Client: One arginine stands out on this target. It sits on a helix with a leucine and a valine close by, so positive charge lies beside greasy surface. The target is an acyl-CoA N-acyltransferase from the fungus Basidiobolus meristosporus, and the binder is a 70-residue minibinder. What should a binder bring to such a site?
Target sequence: MLGTGEESNNALPNSESQINSKFTLQPVNEQNLSKLRRLNSVLFPVKYSEHFYQAVLEAGEMAKLAYFKDTCVGTVCCRREEVPDSPGKIQLYIMTLGVLSPYRRCGLGAMLLQHIFTECAKEENIVKVYLHVQTSNEEALKFYEKFGFVKSHEIEHYYRRIQDANAFVLYKDLVAK
Starting binder sequence: GGYYDYFTIPEEGYEEPDFKEAIEYTEELIKHTEKYLEKGSPEYKLLIKSFNEQKKELEKALKEQEKKKQ

Modelled complex:
Amino acid sequence: MLGTGEESNNALPNSESQINSKFTLQPVNEQNLSKLRRLNSVLFPVKYSEHFYQAVLEAGEMAKLAYFKDTCVGTVCCRREEVPDSPGKIQLYIMTLGVLSPYRRCGLGAMLLQHIFTECAKEENIVKVYLHVQTSNEEALKFYEKFGFVKSHEIEHYYRRIQDANAFVLYKDLVAK
Amino acid sequence: GGYYDYFTIPEEGYEEPDFKEAIEYTEELIKHTEKYLEKGSPEYKLLIKSFNEQKKELEKALKEQEKKKQ
């Protein structure tokens, strides 16, 4: 199993991550959108609208499916938004990020989020990334804080269909250039 | 629960999940595990246990959804 105590002999040359070689990322497109719909039905406690899926199809590299072998096991989907009153500046909203529970310990969530940061670095006008997370989701909060997100504020009753309805807004400012 | 493994929901969705589709996908995940992983290995046992538990929770949710429509 990955993460065994035998990792003390990590003399792998040239720094390739063993975890990253196990998963592949694919862009979301019209041909694989049905895979995303199916994955979402397992990952999230709500069903998203067709407007959500249209935004995904427009996202380019900001919307990805993660595969182990030929099975889709995770996803990240973002949309670009203009920053209010700041012409030319973009903020990136993470609409969904999710990994099937048995695959969480394999670093896939980090891989998906790091992919997003890498893509943001290619676009100089993307100045911030932000998202909502349930206030009760302690594991997600720790995850995002590890990657430099900070709490902005809390929104009471943000989620209308789930019992733990409150959300934090988390954000990460990006260094231009 | 353990089968809702998400980090962000931008807004609440408009409908309950499609529990039938989720069950079918979970069954495919079980078949994939049987195809690619060595039967009896620690990884095989973990995935099969997790997906069977996920399937049971989804079946329970589907029954509750159907009762509400009665």

Consultant: Treat every structure and outcome here as computed; no measured affinity stands behind any of them. In the starting model that arginine is the target's Arg38, and binder Glu28 forms a salt bridge with it. The loop before the binder's first helix runs along target strands and loops, while its second helix rests on target Pro102.

Client: Gain, loss or no change from E24D+Y25N, both in the binder's first helix?

Consultant: A large predicted loss, so the working design stays as it is. Binder Tyr25 packs on target Arg38, Leu39 and Val42, and its side chain hydrogen-bonds to the backbone of Cys72. Glu24 only grazes Arg38. With both changes the model settles on no reliable pose. Asparagine is smaller and not aromatic, so it probably cannot fill tyrosine's place, though the pair doesn't isolate it.

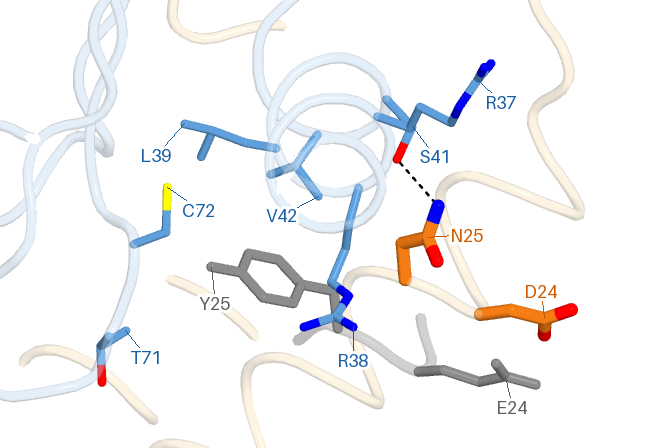
Y25N and E24D beside target Arg38, Val42 and Cys72, with the old side chains gray, the new ones orange and the target's residues blue. Each close-up shows one of several predicted models, with close polar atoms joined by dashes; some don't hold up in repeat predictions, and the text doesn't count them.

Client: Is I9L+E28R, one change in the loop and one in the first helix, better, worse or the same as the working design?

Consultant: Much worse, by prediction, and it is set aside. Leu9 still packs on target Pro45 and Tyr159, swapping Tyr48 for Phe44. Glu28 gives up its salt bridge, and Arg28 now sits near Arg38. Two positive charges facing each other are a likely cause, but leucine's share can't be separated.

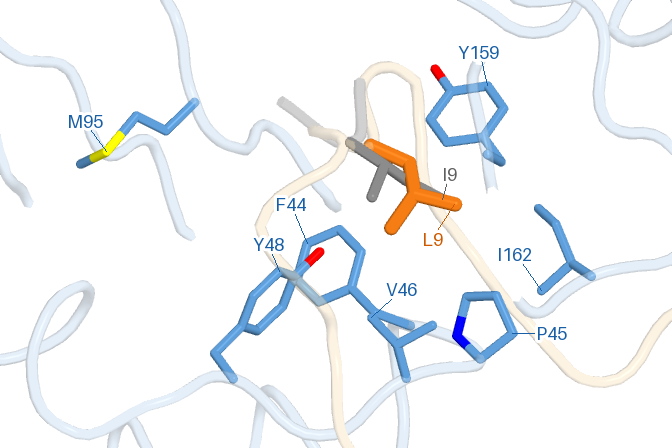
I9L near target Phe44, Pro45, Tyr48 and Tyr159.

Client: Claim: E12W+E24Y is a better binder than the working design. Agree or disagree?

Consultant: Disagree; it is predicted to bind worse, and the working design stands. Position 12, in the loop, has no steady target contact as glutamate or as tryptophan. Tyr24 does pack on target Arg38, where Glu24 only grazed it. Elsewhere, binder Tyr6 loses its contacts with Phe44, Pro45 and Gln134. Whether that explains the drop is unclear.

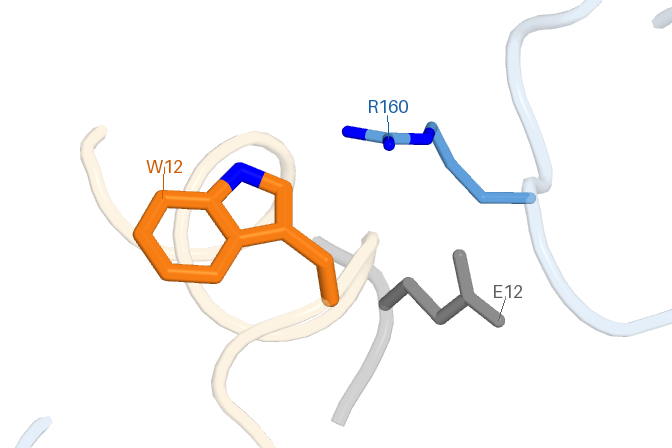
E12W near target Arg160, with the old binder laid onto the new pose.

Client: Assume I9A+L29F+E43S+F51L were introduced. Is binding predicted to drop?

Consultant: Yes, and by a lot, so none of the four is kept. Before the changes, Ile9 packs on target Pro45, Tyr48 and Tyr159, Leu29 on Leu100, and Phe51, in the second helix, on Pro102. Glu43 has no steady contact. Afterwards no dependable pose remains. Alanine and leucine offer less surface than the isoleucine and phenylalanine they replace, which may contribute, but four changes together can't be untangled.

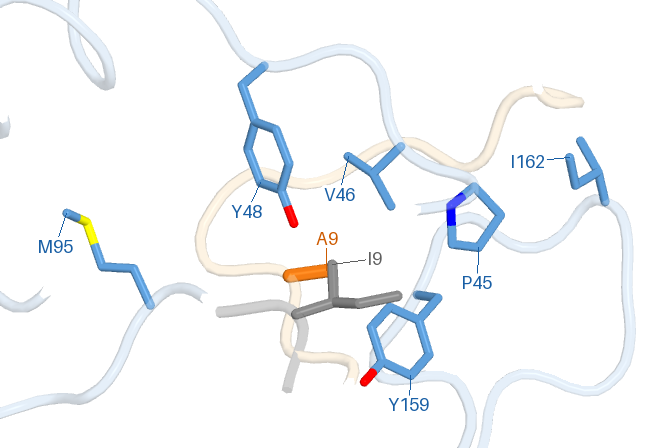
I9A near target Pro45, Tyr48 and Tyr159.

Client: Would T8E+P10F+E11F+E12P, a rewrite of the loop, be a step backward?

Consultant: No, a step forward by prediction, and this becomes the working design. The pose shifts. Phe10 packs on target Phe44, Pro45, Val46, Gln134, Tyr159 and Ile162, where Pro10 touched Tyr48 and Met95. Phe11 takes over those two, adds Tyr93, and pairs backbone to backbone with Met95. Pro12 packs on Tyr158 and Tyr159, while Glu8 trades Ile94 and Thr96 for Phe44. Broad aromatic side chains suit this greasy surface, a likely contributor, though the four arrive together. Tyr6 loses the same contacts as in the previous E12W design, so that loss alone doesn't decide the outcome.

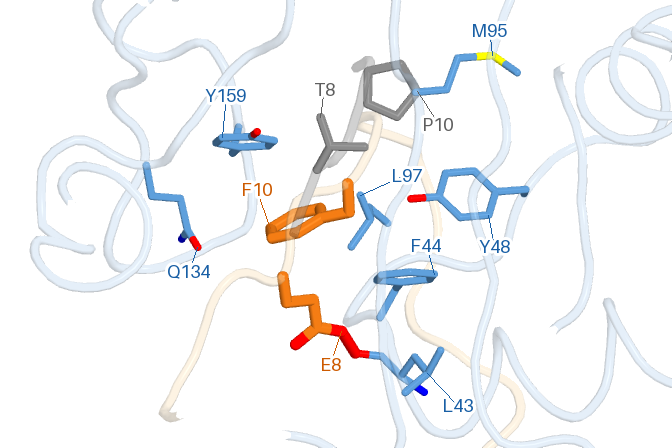
P10F and T8E near target Phe44, Tyr48, Met95 and Tyr159, with the old binder laid onto the new pose.

Client: Rate G2L+A22Y as positive, negative or null for affinity.

Consultant: Strongly negative, by prediction; the working design is unchanged. Ala22, in the first helix, packs on target Ser41 and Val42. Tyr22 keeps Val42 and reaches Leu100, but the whole pose differs. Leu2 merely grazes Arg104. Tyrosine may simply be too bulky for alanine's place, though G2L came with it.

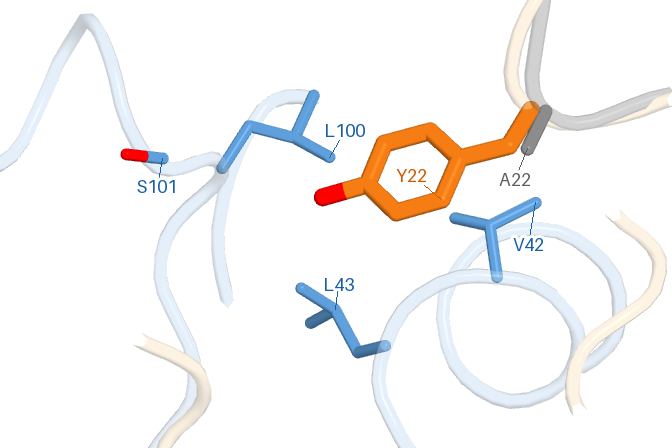
A22Y near target Val42, Leu100 and Ser101, with the old binder laid onto the new pose.

Client: Gain, loss or no change from Y3T+E16D, both in the loop?

Consultant: A predicted loss, so neither change is carried forward. Tyr3 has no steady contact, and Thr3 only brushes target Arg104. Glu16 hovers near Pro45, Val46, Lys47 and Arg161, while Asp16 forms a salt bridge with Arg161. On paper that looks like an improvement, so the contacts don't explain the result.

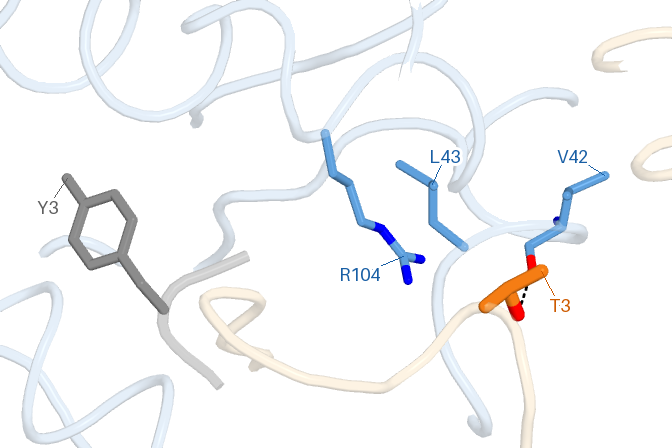
Y3T near target Arg104, with the old binder laid onto the new pose.

Client: How does P12F+F51E compare with the working design: better, worse or the same?

Consultant: Worse, by prediction, and the working design holds. Phe12 leaves target Tyr158 and Tyr159 for Lys47, Tyr48 and Ser49, with a backbone pairing to Lys47. Glu51 still packs on Pro102, but brings charge where a greasy ring sat. The pose differs as well, so the blame can't be divided.

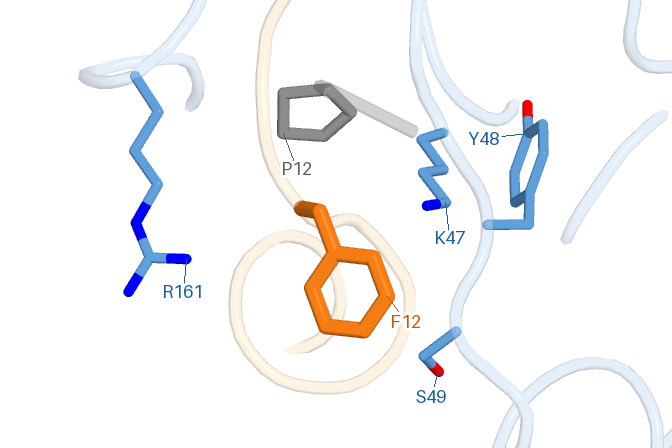
P12F near target Lys47, Tyr48 and Ser49, with the old binder laid onto the new pose.

Client: Claim: E28M+Q54V, one change in each helix, binds better than the working design. Agree or disagree?

Consultant: Disagree; binding is predicted to be far worse, and both changes are dropped. Glu28's salt bridge with target Arg38 disappears, and Met28 only skims that residue. Gln54 packs on Val42, whereas Val54 barely reaches it. Methionine has no charge to offer the arginine, which is the likelier reason, though Q54V may add to it.

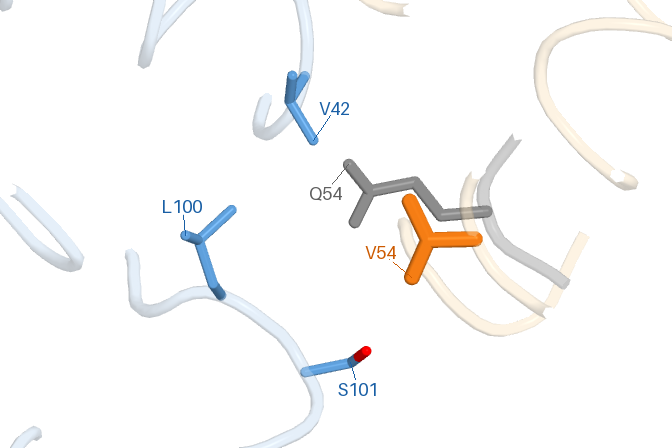
Q54V near target Val42, Leu100 and Ser101.

Client: Assume F11V+Y14F+E24I+F51V were introduced. Is binding predicted to drop?

Consultant: Yes, steeply, so the working design stays. Phe11 loses target Tyr48, Tyr93 and Met95 altogether once it is valine, and Val51 hardly meets Pro102. Phe14 keeps its backbone hydrogen bond to Arg161 and gains packing on Lys47, Tyr48 and Ser49. Ile24 grazes Arg38 much as Glu24 did. Valine is probably too small to stand in for phenylalanine, but no single change is isolated.

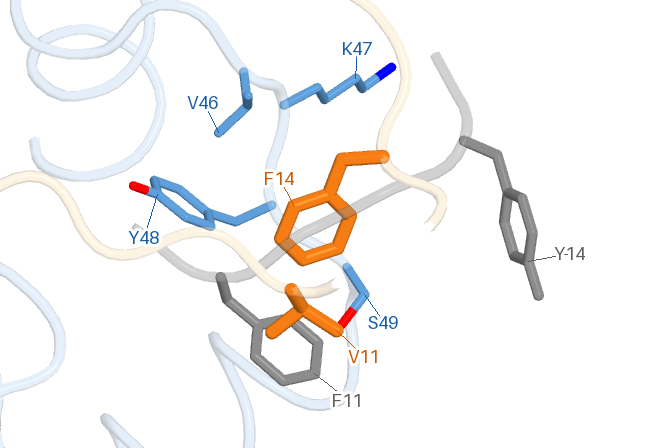
F11V and Y14F near target Lys47, Tyr48 and Ser49, with the old binder laid onto the new pose.

Client: Would Y3K+E28Q be a step backward for this binder?

Consultant: Yes, predicted binding worsens, and the working design is kept. Gln28 still hydrogen-bonds to target Arg38, but a neutral side chain can't form a salt bridge. That probably costs something. Position 3 has no steady contact before or after, so the model shows no clear role for the lysine.

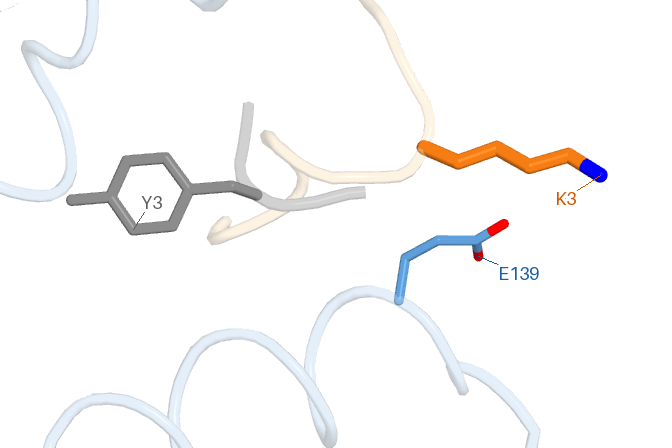
Y3K near target Glu139, with the old binder laid onto the new pose.

Client: Rate E15K+D18E, both in the loop, as positive, negative or null for affinity.

Consultant: Negative, and strongly so by prediction; neither change is adopted. Glu15's backbone pairs with target Lys47 and hydrogen-bonds to Arg161, while Asp18 just touches Ser41. The changed design gives no trustworthy pose. Lysine adds positive charge beside two positive residues, a plausible reason, though D18E is not ruled out.

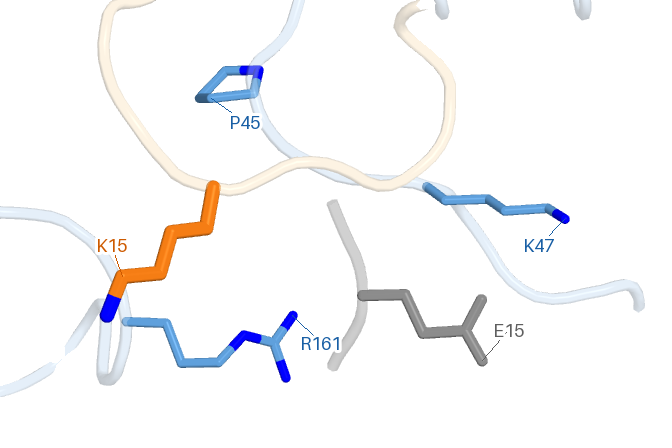
E15K near target Pro45, Lys47 and Arg161, with the changed design laid onto the earlier pose.

Client: Gain, loss or no change from E28P+F51L?

Consultant: A large predicted loss, and the working design remains. Glu28 had its salt bridge with target Arg38, and Phe51 its packing on Pro102; the new model has no reliable pose for either. Proline fits poorly inside a helix and carries no charge, so it is a strong suspect, but F51L comes with it.

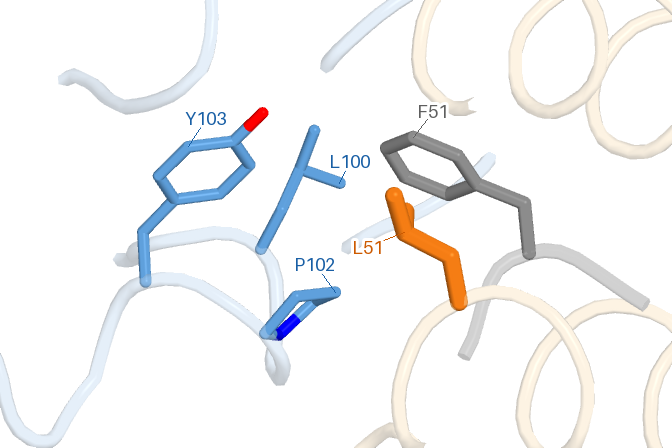
F51L near target Leu100, Pro102 and Tyr103.

Client: Is E24D+E43D, one shortened acid in each helix, better, worse or the same as the working design?

Consultant: Better, by prediction, and it becomes the working design. Asp24 forms a salt bridge with target Arg38, which Glu24 only grazed. Asp43 gives up Leu12 and Phe68, and its side chain instead hydrogen-bonds to Ser17 and to the backbone of Gln18 and Ile19. These polar contacts suit an acid better than greasy neighbors do, a fair inference for the gain. The two changes can't be ranked against each other.

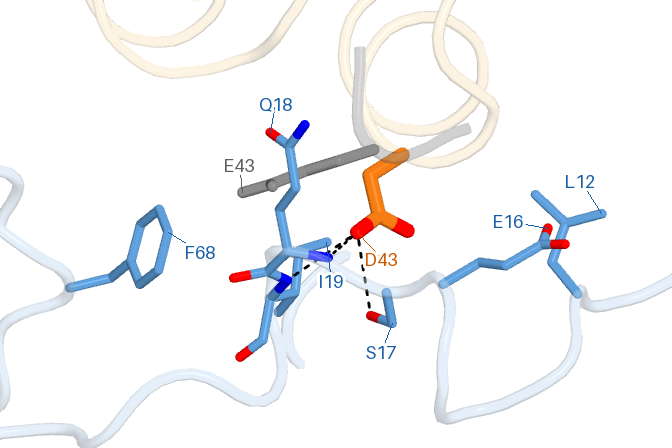
E43D near target Ser17, Gln18, Ile19 and Phe68.

Client: Claim: Y6D+H32N is a better binder than the working design. Agree or disagree?

Consultant: Agree; it is predicted to bind better, and it is now the working design. Tyr6, in the loop, only brushes target Phe143. Asp6 pairs backbone to backbone with Ala140 and packs on Glu139, despite the like charge there. Asn32, in the first helix, keeps histidine's hydrogen bond and packing at Thr71. The contacts give no clean reason for the gain.

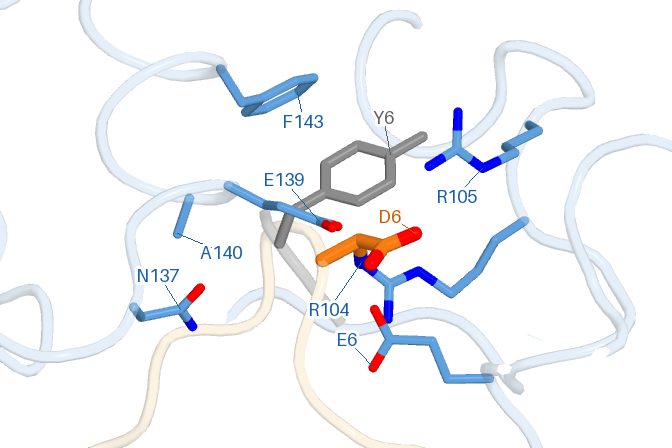
Y6D near target Glu139, Ala140 and Phe143.

Client: Assume I9M+F51M were introduced. Is binding predicted to drop?

Consultant: Yes, sharply, so both are left out. In the working design Ile9 packs on target Ile94, Thr96, Leu97, Leu131, Val133 and Tyr144, and pairs with Leu97's backbone. Met9 lands on His51 instead, with a backbone hydrogen bond to Ser49, as the pose shifts. Met51 keeps phenylalanine's contacts with Pro102 and Tyr103. Losing Ile9's greasy surroundings therefore looks the likelier cause, though F51M isn't excluded.

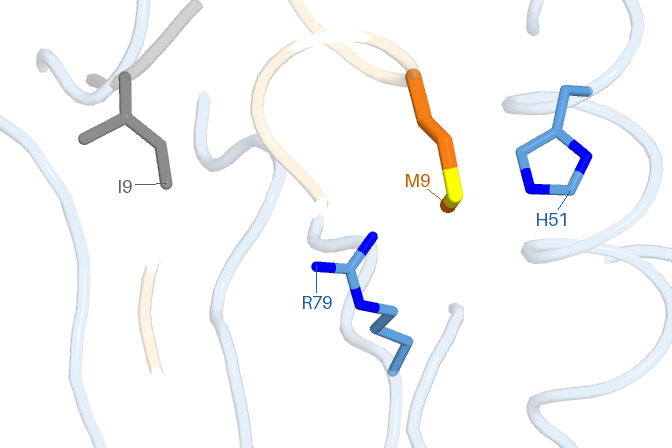
I9M near target His51 and Arg79, with the old binder laid onto the new pose.

Client: Would F10V+D18I, both in the loop, be a step backward?

Consultant: Yes, predicted binding falls a long way, and the working design stays. Phe10 packs on target Phe44, Pro45, Gln134 and Tyr159; Val10 holds no steady contact. Ile18 gains packing on Ser41 and Lys47, but the pose shifts. Valine, smaller and without a ring, probably can't cover phenylalanine's surface, though D18I came too.

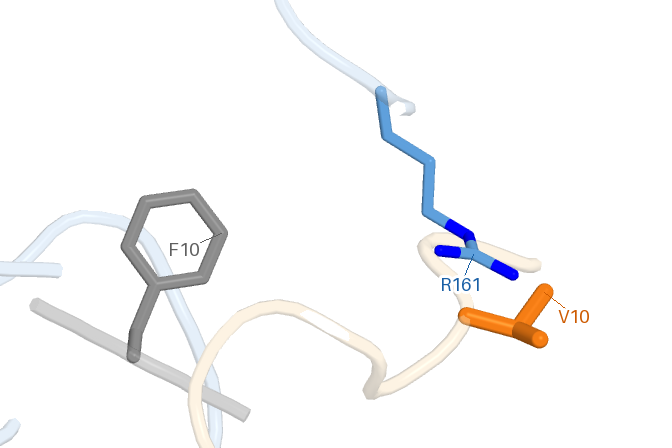
F10V near target Arg161, with the old binder laid onto the new pose.

Client: Which design comes out on top?

Consultant: The one carrying T8E+P10F+E11F+E12P, then E24D+E43D, then Y6D+H32N. It is predicted to bind far better than the start.
Final binder sequence: GGYYDDFEIFFPGYEEPDFKEAIDYTEELIKNTEKYLEKGSPDYKLLIKSFNEQKKELEKALKEQEKKKQ

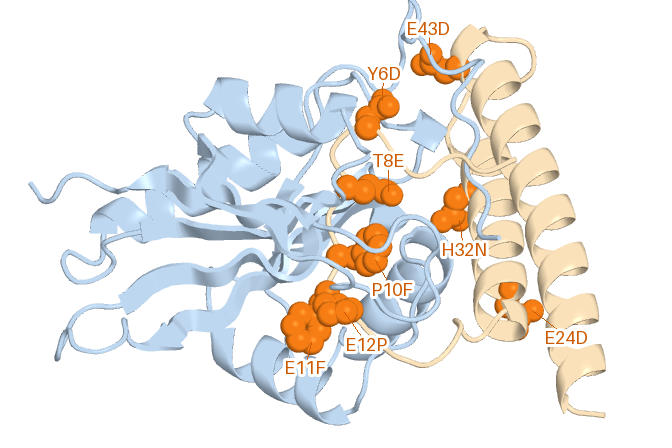
The whole final complex, with the target pale blue, the binder pale orange and the side chains that differ from the start shown as orange spheres.

Client: So what does this target want from a binder?

Consultant: The predictions favor a greasy, largely aromatic loop and an acidic first helix. In the loop, keep Ile9 against the target's strands, since leucine, alanine and methionine all sit in losing designs. Keep Phe10 and Phe11 broad and aromatic; valine loses contact at both. Pro12 arrives with a gain, while tryptophan and phenylalanine there come with losses. Keep Glu15, and avoid lysine beside target Lys47 and Arg161.

In the first helix, position 28 wants an acid for target Arg38: arginine, methionine, glutamine and proline all accompany losses. Asp24 can add to that charge pairing, but it doesn't save the design with Y25N, so tyrosine is the safer choice at 25. Keep position 22 small. In the second helix, Asp43 suits the polar spot at Ser17, and Phe51 is best left alone on Pro102. Most of these changes came in company, so each lesson is a lean, not a proof.